# Stepwise replacements in a minibinder against a Larsenimonas DUF4174 protein

The target was a DUF4174 domain-containing protein from Larsenimonas.

Target sequence: MKLFGCFLLLTTALLGATSSYAREAANPLNADQWQARPLILITPSAGNSQYLRMRRELKNQQEDFDRRDMVLYTIESGIGYHDGAPMTDAETSALLNDLGTTPDSRVIVILIGKDGGKKVEQRGYVNPEQLFSTIDNMPMRQRESSR

Starting binder sequence: SQLSEPLQQLLQQVKQFFNQLLQEFRQQAENGQKEEVKEIDLVDIIAELYKEFKKELEKMAGSDSPEEIEQAKQEFSKIAQQAKKEAEELLAQQ

Backbone model:
């Protein structure tokens, strides 16, 4: 690594000028950027049958889940969890605001790519193999079927 | 400044990596090979570079504050998002 060269000062000015809202800083998806693919399940009840089916099927396919660098977030009746551990209220609120979803009686399934973009948003049960296939067919610009 | 000189040098190397990658994309597009550029998984390249970037940050953990380390990760993401945007714009041109 070269220790000589031009000294860049531009980053200091950007920090002082830009943020008008701290909620994005609390968003737990920030830590996943460029290293993980968040799957978010939002349910009105922890006992929702489609939600419980998805949780069981995801657990049964844990190796396929982990190989794709996926991480799980669940929001049960407004209470957020990350890898089974409770999230703070600030983290949960920041996540929900970022996702911008409206409440539904069905489970809401959201898949976020490593680039931070929303790749899937569906209401109701989603087969884990469909999520894996969506990831497997995701080059940076390759959402076109004709190529 | 808010970032140490070693962190600024690391981020400059990240910028140089993406500048070289984008130059290669432009050359292939000019040579009629846009379809080959479209098949490149830039997000996967960024993710692999980020792994190496984090390894370099760990070497600096004893000399830089947690705030500087977090800011360096944010700067990486800004550089990477800009490179991704430029690649997408290149592929959208005639």

Every binding outcome was judged from a predicted complex, so structures and outcomes alike were computed, not measured.

## Step 1: K84V

The K84V replacement was predicted to compromise affinity for the target. In binder helix 3, K84 had rested against target D115 and formed a salt bridge with it. The short, uncharged valine kept no lasting contact, and the binder shifted, bringing its F17 against target F7. Loss of the charge pair was the likely cause. The starting design remained the reference, the best design so far, on which each next step was built.

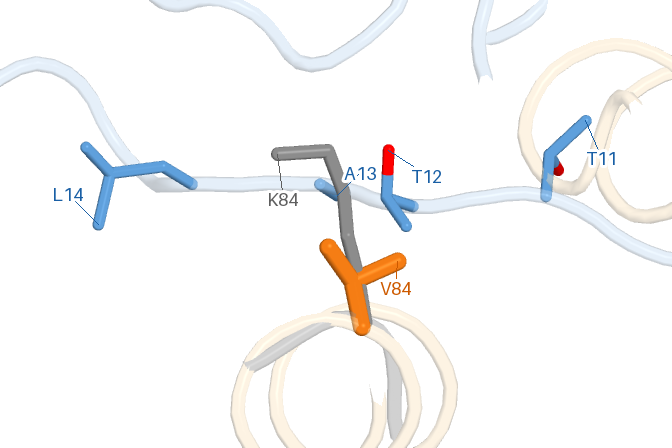
Binder K84V near target T11, T12, A13 and L14, with the earlier binder laid onto the new pose (old side chain gray, new side chain orange, target residues blue). These views use one predicted model apiece and draw its polar contacts as dashes; only those that persist from model to model count as bonds in the text.

## Step 2: L42Y

The L42Y variant's predicted affinity sank below that of the reference. L42, in binder helix 2, had no persistent target contact in this design. The tyrosine made a backbone hydrogen bond to target Q142 in a shifted pose. That added bond did not explain the decline, although the larger ring may have been hard to accommodate.

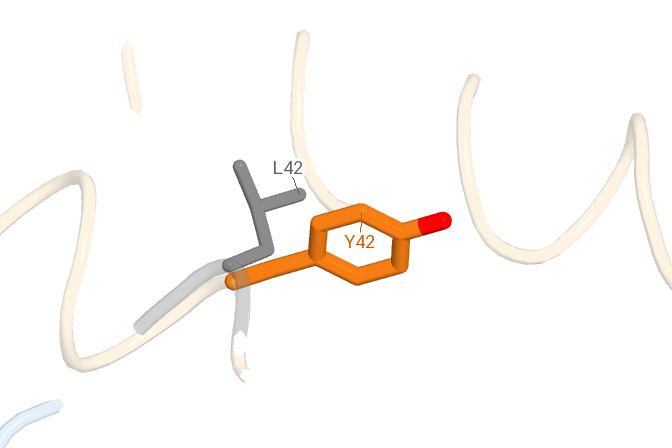
Binder L42Y in the new pose, with no target residue near enough to draw.

## Step 3: L10M, E56I and Q71F

Computed affinity for the target following L10M, E56I and Q71F decreased relative to the reference. Binder E56, in helix 2, had lain against target M1, a contact that isoleucine lost. Binder positions 10 (helix 1) and 71 (helix 3) had no stable partner on the target before or after. The binder adopted a different pose, and no single replacement could be blamed.

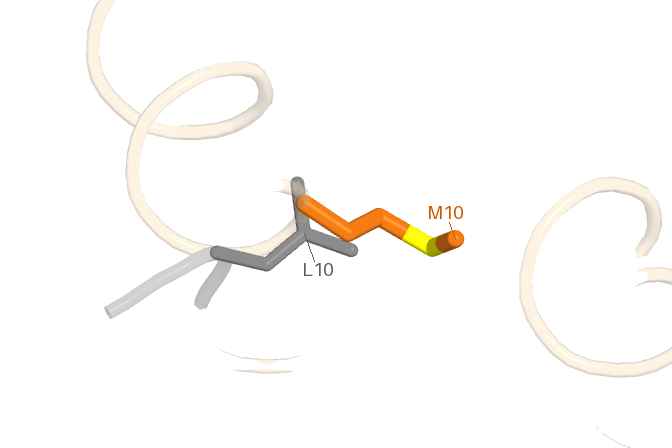
Binder L10M in the new pose, with no target residue in drawing range.

## Step 4: S77D

Following S77D, the binder was predicted to bind the target more strongly. Binder S77, in helix 3, had hydrogen-bonded to target W34. Aspartate kept that bond, added one to target Q33 and also packed against Q33. Its carboxylate offers two acceptor oxygens, which plausibly suited these neighbouring donors better than a single hydroxyl. As the pose adjusted, binder K54 settled against target Q35 and binder L91 against target M140. S77D was carried forward in the new reference.

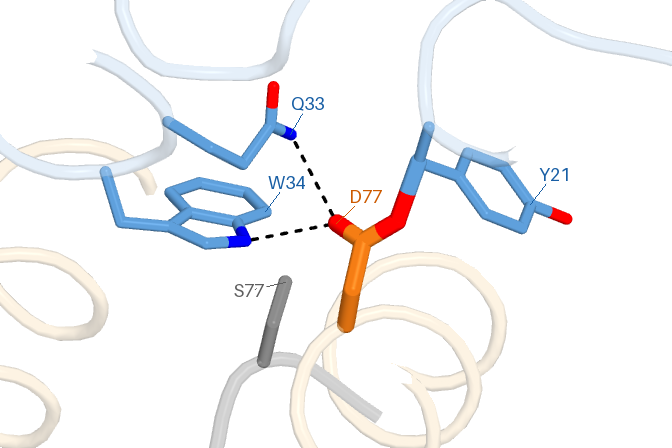
Binder S77D beside target Y21, Q33 and W34.

## Step 5: L42Y, D44K and L91Q

The L42Y, D44K and L91Q replacements were predicted to compromise affinity severely. In the reference, binder L42 (helix 2) and L91 (helix 3) both leaned on target M140, while binder D44 (helix 2) grazed target K114. The variant could not be placed reliably, so its contacts were unknown. More polar partners for the methionine and a positive charge near the target lysine were both plausible liabilities, but their effects were not separated.

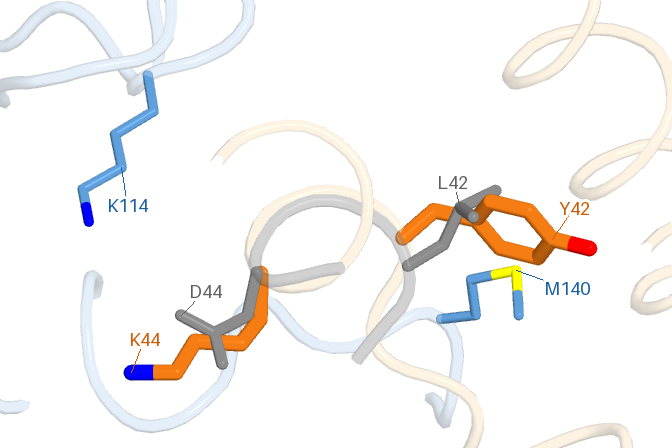
Binder D44K and L42Y laid onto the reference pose, with target K114 and M140.

## Step 6: F25L, F76M and K84L

The modelled affinity of the F25L, F76M and K84L variant fell below that of the reference. Binder F25 (helix 1) had packed against target M140, and binder F76 (helix 3) against target W34. Neither successor held its contact. Leucine at binder position 84 touched target D115 and M140 but could not form the salt bridge, and binder K54 stopped packing against target Q35 as the pose moved. The lost aromatic contacts and the lost charge pair could each have contributed.

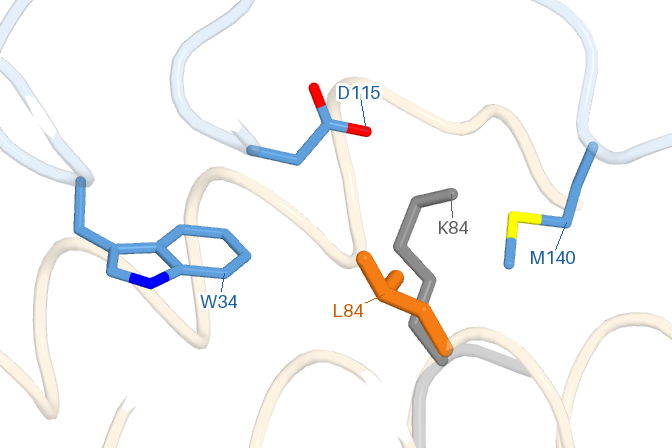
Binder K84L in the new pose, with target W34, D115 and M140.

## Step 7: Q12E

Predicted affinity following Q12E was maintained at about the level of the reference. Neither glutamine nor glutamate at this site in binder helix 1 engaged the target consistently, which probably explained why the added charge mattered little despite a shift in pose. The reference was unchanged.

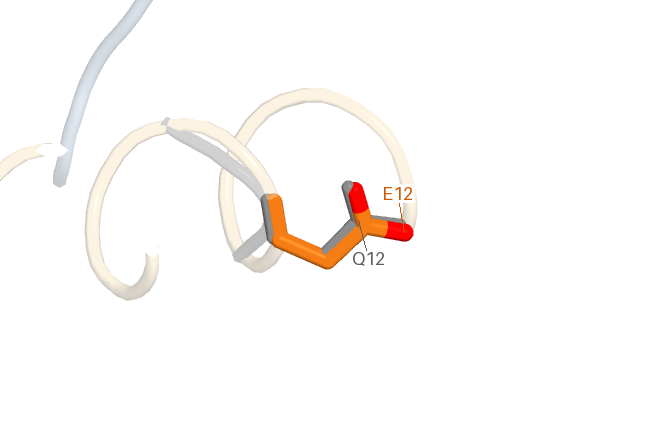
Binder Q12E in the new pose, with no target residue close enough to show.

## Step 8: E35D, E39D and K84S

Following E35D, E39D and K84S, the binder was expected to bind much more weakly. Binder loop position 35 had no lasting target contact in either form. In binder helix 2, the shorter D39 kept the salt bridge to target R141 but lost the packing that E39 had supplied. Binder S84 gave up the bridge to target D115 and only brushed target W34. In the shifted pose, binder L42 and L91 also left target M140, so the large decline may have reflected several losses together.

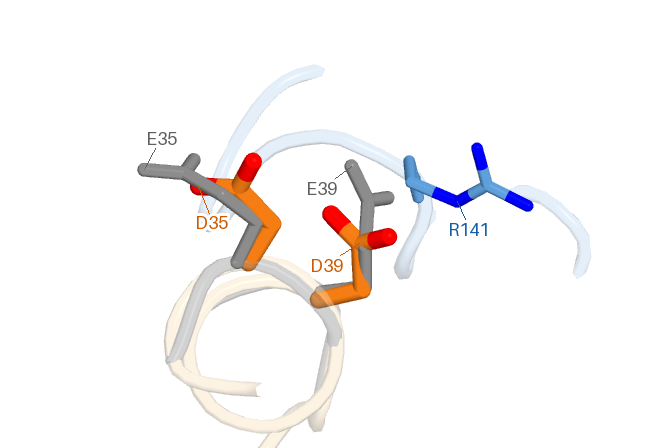
Binder E39D and E35D in the new pose, with target R141.

## Step 9: K38Q, I40F and A87F

The K38Q, I40F and A87F replacements compromised computed affinity. Binder loop residue K38 had lain along target R141, with a hydrogen bond between their backbones, whereas glutamine only skimmed target M140. Binder I40 (helix 2) had lightly touched target P139 and M140, but phenylalanine met target F4 instead. Binder F87 (helix 3) lost the alanine's faint contact with M140.

Binder V43 gained packing against target D115, but binder L42 and L91 came off M140, and binder K54 no longer packed against target Q35. The bulky rings may have displaced the binder, though neither was tested alone.

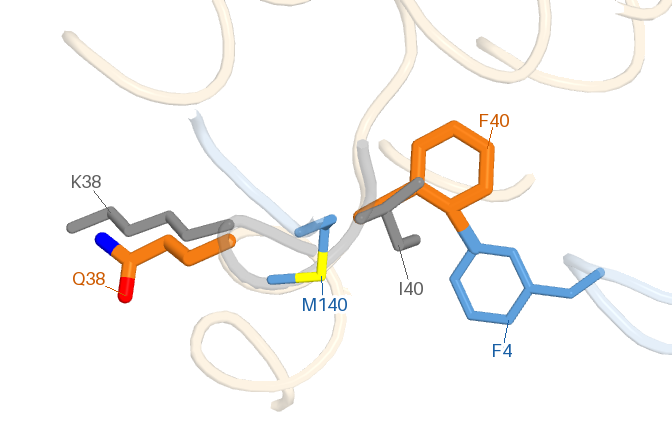
Binder K38Q and I40F in the new pose, with target F4 and M140.

## Step 10: K38Q, Q81V and A87L

The predicted affinity of the K38Q, Q81V and A87L variant sank far below that of the reference. Binder Q81, in helix 3, had packed against target W34 and hydrogen-bonded to the backbone of target D115. Valine, whose side chain cannot make such a bond, scarcely reached W34. Binder Q38 and L87 held no stable contacts, and binder L42 and L91 slipped off target M140. Losing the links to both target D115 and R141 probably loosened the interface.

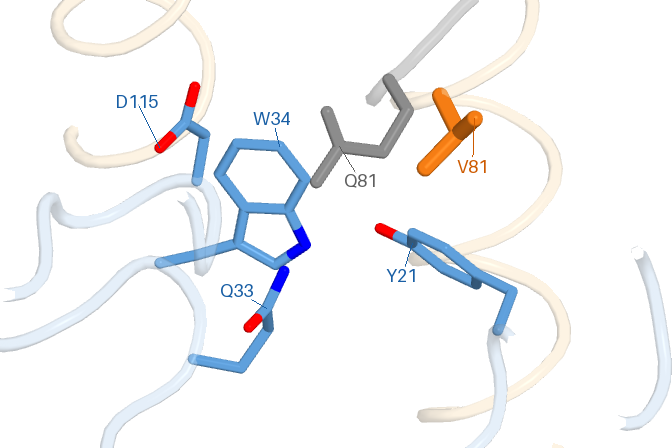
Binder Q81V with target Y21, Q33, W34 and D115.

## Step 11: E35L, A47S and F76L

Modelled affinity following E35L, A47S and F76L decreased sharply relative to the reference. Binder E35 had no regular target partner, binder A47 (helix 2) had just reached target W34 and K114, and binder F76 had packed against W34. No dependable pose emerged for the variant. Removing the aromatic ring beside W34 was one possible cause, but this step alone could not distinguish among the replacements.

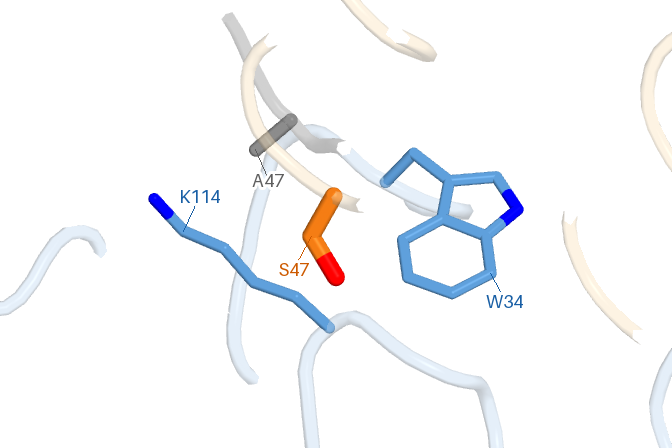
Binder A47S laid onto the reference pose, with target W34 and K114.

## Step 12: V37F, K38L and K54H

Following V37F, K38L and K54H, the binder was predicted to bind more weakly. In the binder loop, F37 lost the valine's slight contact with target M140, and L38 only grazed target M140 and R141, without the former backbone hydrogen bond. In binder helix 2, K54 had hydrogen-bonded to and packed against target Q35. Histidine did neither in the shifted pose, perhaps because of its shorter reach. Either region could have accounted for the decline.

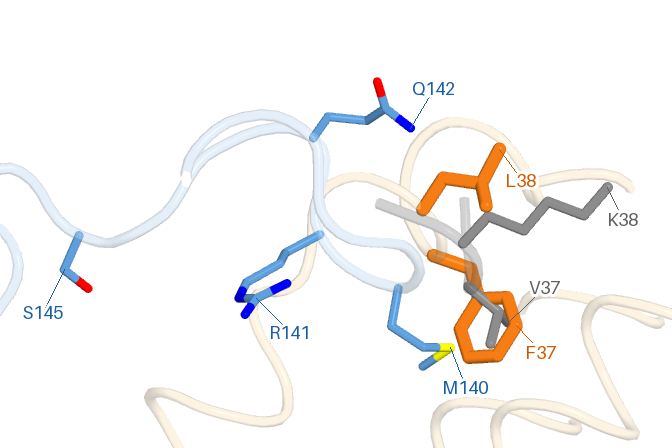
Binder K38L and V37F with target M140, R141, Q142 and S145.

## Step 13: Y50V

The Y50V replacement was predicted to compromise affinity severely. Binder Y50, in helix 2, had lain against target W34 and Q35, and with valine the complex could not be modelled with confidence. This isolated change suggested that the broad tyrosine ring was a major support of the interface. Valine offers much less surface and is also less suited to a helix.

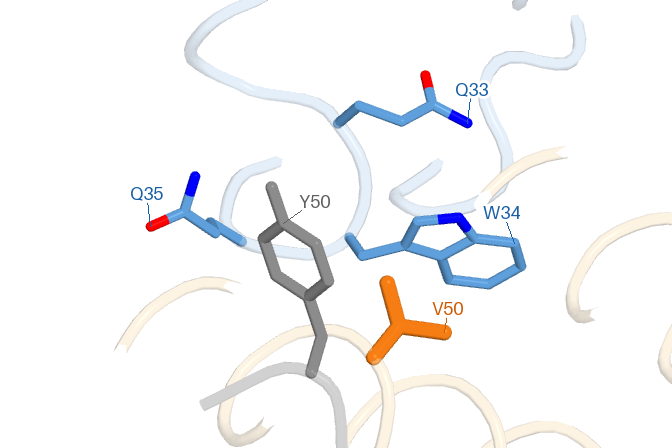
Binder Y50V laid onto the reference pose, with target Q33, W34 and Q35.

## Step 14: E39I, V43F and K54R

The computed affinity of the E39I, V43F and K54R variant dropped far below that of the reference, and its placement was uncertain. All three sites lay in binder helix 2. Isoleucine removed the charge that had paired with target R141. Phenylalanine may have crowded target W34, K114 and D115, which valine had only brushed, and arginine may have altered the hydrogen bond to target Q35. These possibilities remained unresolved.

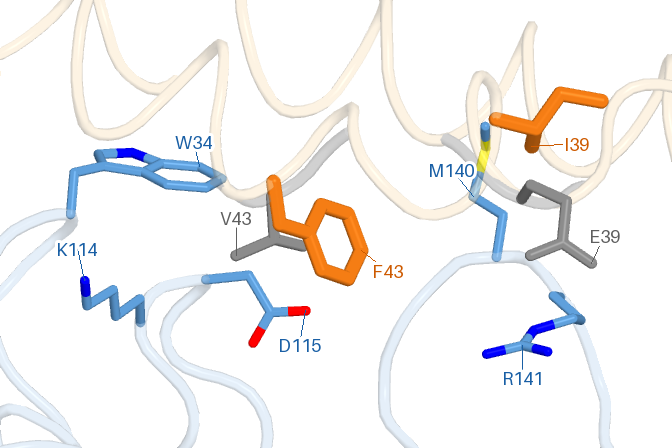
Binder V43F and E39I laid onto the reference pose, with target W34, K114, D115, M140 and R141.

## Step 15: I40V, D44I and A47G

Predicted affinity following I40V, D44I and A47G decreased relative to the reference. In binder helix 2, V40 retained a light touch on target M140, I44 lost the aspartate's marginal contact with target K114, and G47 made a backbone hydrogen bond to target Q35. The shifted pose brought binder K51 against Q35, but binder Y50 and K54 lost their hold on that residue. The exchange appeared unfavourable, and glycine may also have made the helix less stable.

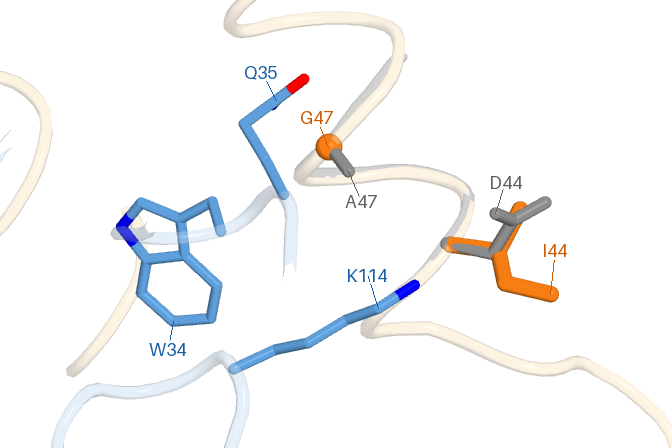
Binder A47G and D44I in the new pose, with target W34, Q35 and K114.

## Step 16: L42E

Following L42E, the binder was expected to bind the target far more weakly. Binder L42 had made a nonpolar contact with target M140. Glutamate instead lay against target L10, in a different pose. A carboxylate was probably a poor partner for the methionine. Together with the decline for tyrosine in step 2, this suggested that the site suited a moderately sized, nonpolar side chain.

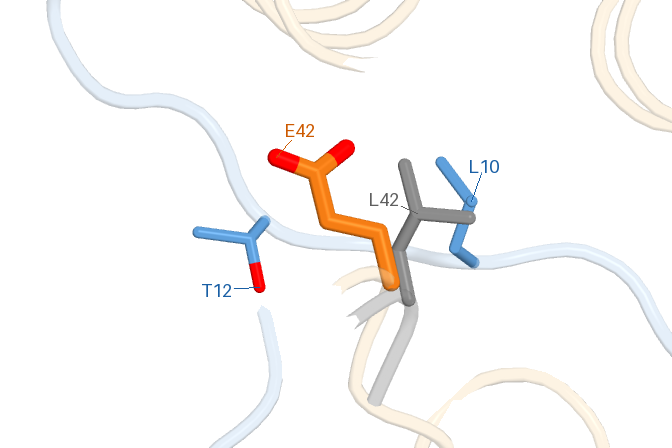
Binder L42E in the new pose, with target L10 and T12.

## Step 17: Y50H

The Y50H replacement greatly compromised predicted affinity. Histidine preserved an aromatic ring where binder Y50 had met target W34 and Q35, yet, as with valine, no reliable pose was obtained. Aromatic character alone therefore seemed insufficient, and the site probably needed the larger, more hydrophobic ring of tyrosine.

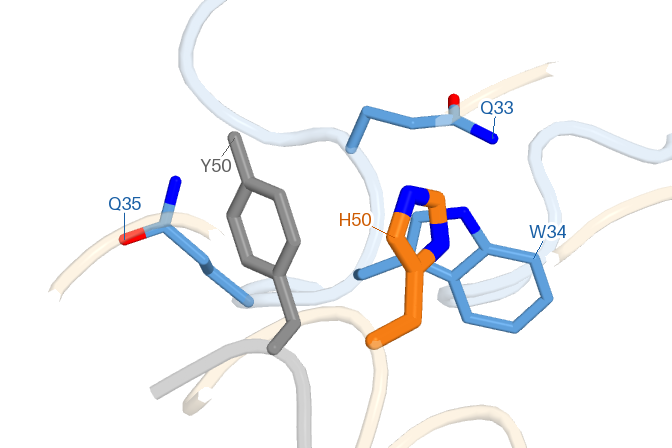
Binder Y50H laid onto the reference pose, with target Q33, W34 and Q35.

## Step 18: Q12E, E35L and A47S

The predicted affinity of the Q12E, E35L and A47S variant rose far above that of the reference. Binder A47 had made only glancing contact with target W34 and K114. Serine hydrogen-bonded to the W34 backbone and to K114, and also packed against K114. As the pose shifted, binder V43 closed onto W34, while binder D44 approached the like-charged target D69. Binder positions 12 and 35 had no lasting target contact before or after. All three replacements were carried forward.

A47S was the likeliest source of the gain, since a hydroxyl adds hydrogen bonding with little bulk, but it was never separated from E35L. Both had also appeared in step 11, with F76L instead of Q12E. Because Q12E alone had made little difference, the contrast pointed to F76L as the main liability in that earlier variant.

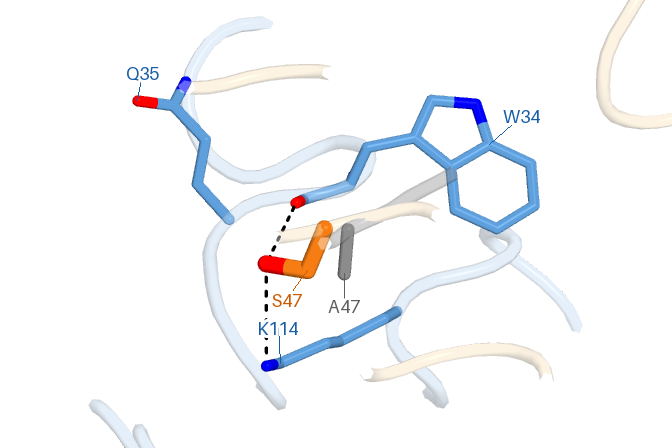
Binder A47S with target W34, Q35 and K114.

## Final design: Q12E, E35L, A47S and S77D

The best design overall came from step 18. It had a confidently modelled interface and was predicted to bind far more strongly than the starting binder.

Final binder sequence: SQLSEPLQQLLEQVKQFFNQLLQEFRQQAENGQKLEVKEIDLVDIISELYKEFKKELEKMAGSDSPEEIEQAKQEFDKIAQQAKKEAEELLAQQ

Around target W34, binder V43, I46, Y50, F76, A80 and Q81 supplied packing, while binder S47 and D77 supplied hydrogen bonds. Binder D44 formed salt bridges with target R37 and K114, and binder K84 kept its bridge to target D115. Binder K38 and E39 had changed partners: K38 now bonded to the backbone of target D136, and E39 paired with target K119 and the backbone of target M138. Target M140 was covered by binder E39, L42, E88 and L91. Like charges remained close between binder D44 and target D69, binder E39 and target D115, and binder K84 and target K119.

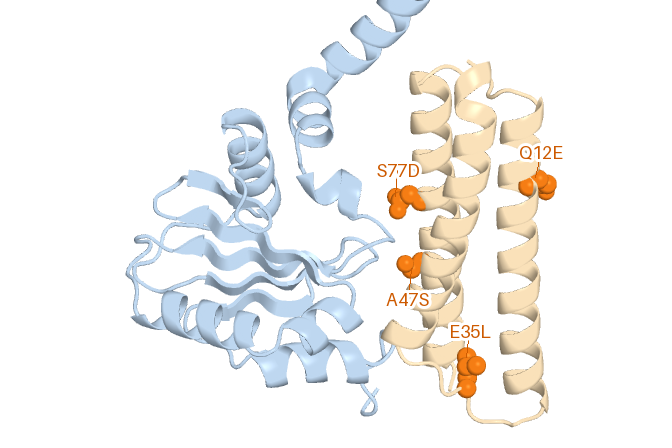
The final complex, with the target pale blue, the binder pale orange and the side chains that differ from the start as orange spheres.

## What the predictions favoured for this target

The predictions favoured a binder that surrounded target W34 with helices 2 and 3, using tyrosine at binder position 50 and, on less direct evidence, phenylalanine at 76. Beside this packing they favoured hydrogen-bonding side chains, most clearly aspartate at binder position 77 for target Q33 and W34, and probably serine at 47 for target W34 and K114. Binder Q81 and K54 appeared to serve similar roles, although they were only replaced in combinations. Elsewhere, the preferred binder residues were lysine at 84 opposite target D115, leucine at 42 and probably 91 against target M140, and, more tentatively, acidic residues at 39 and 44 facing the target's basic side chains.

The changes to avoid, according to the predictions, were a smaller side chain at binder position 50, loss of the positive charge at 84, a charged or bulky polar residue at 42, and probably loss of the aromatic ring at 76. Every combination that introduced phenylalanine at binder position 37, 40, 43 or 87 also lowered computed affinity, so the predictions gave no support to simply adding hydrophobic bulk at these lightly contacting sites.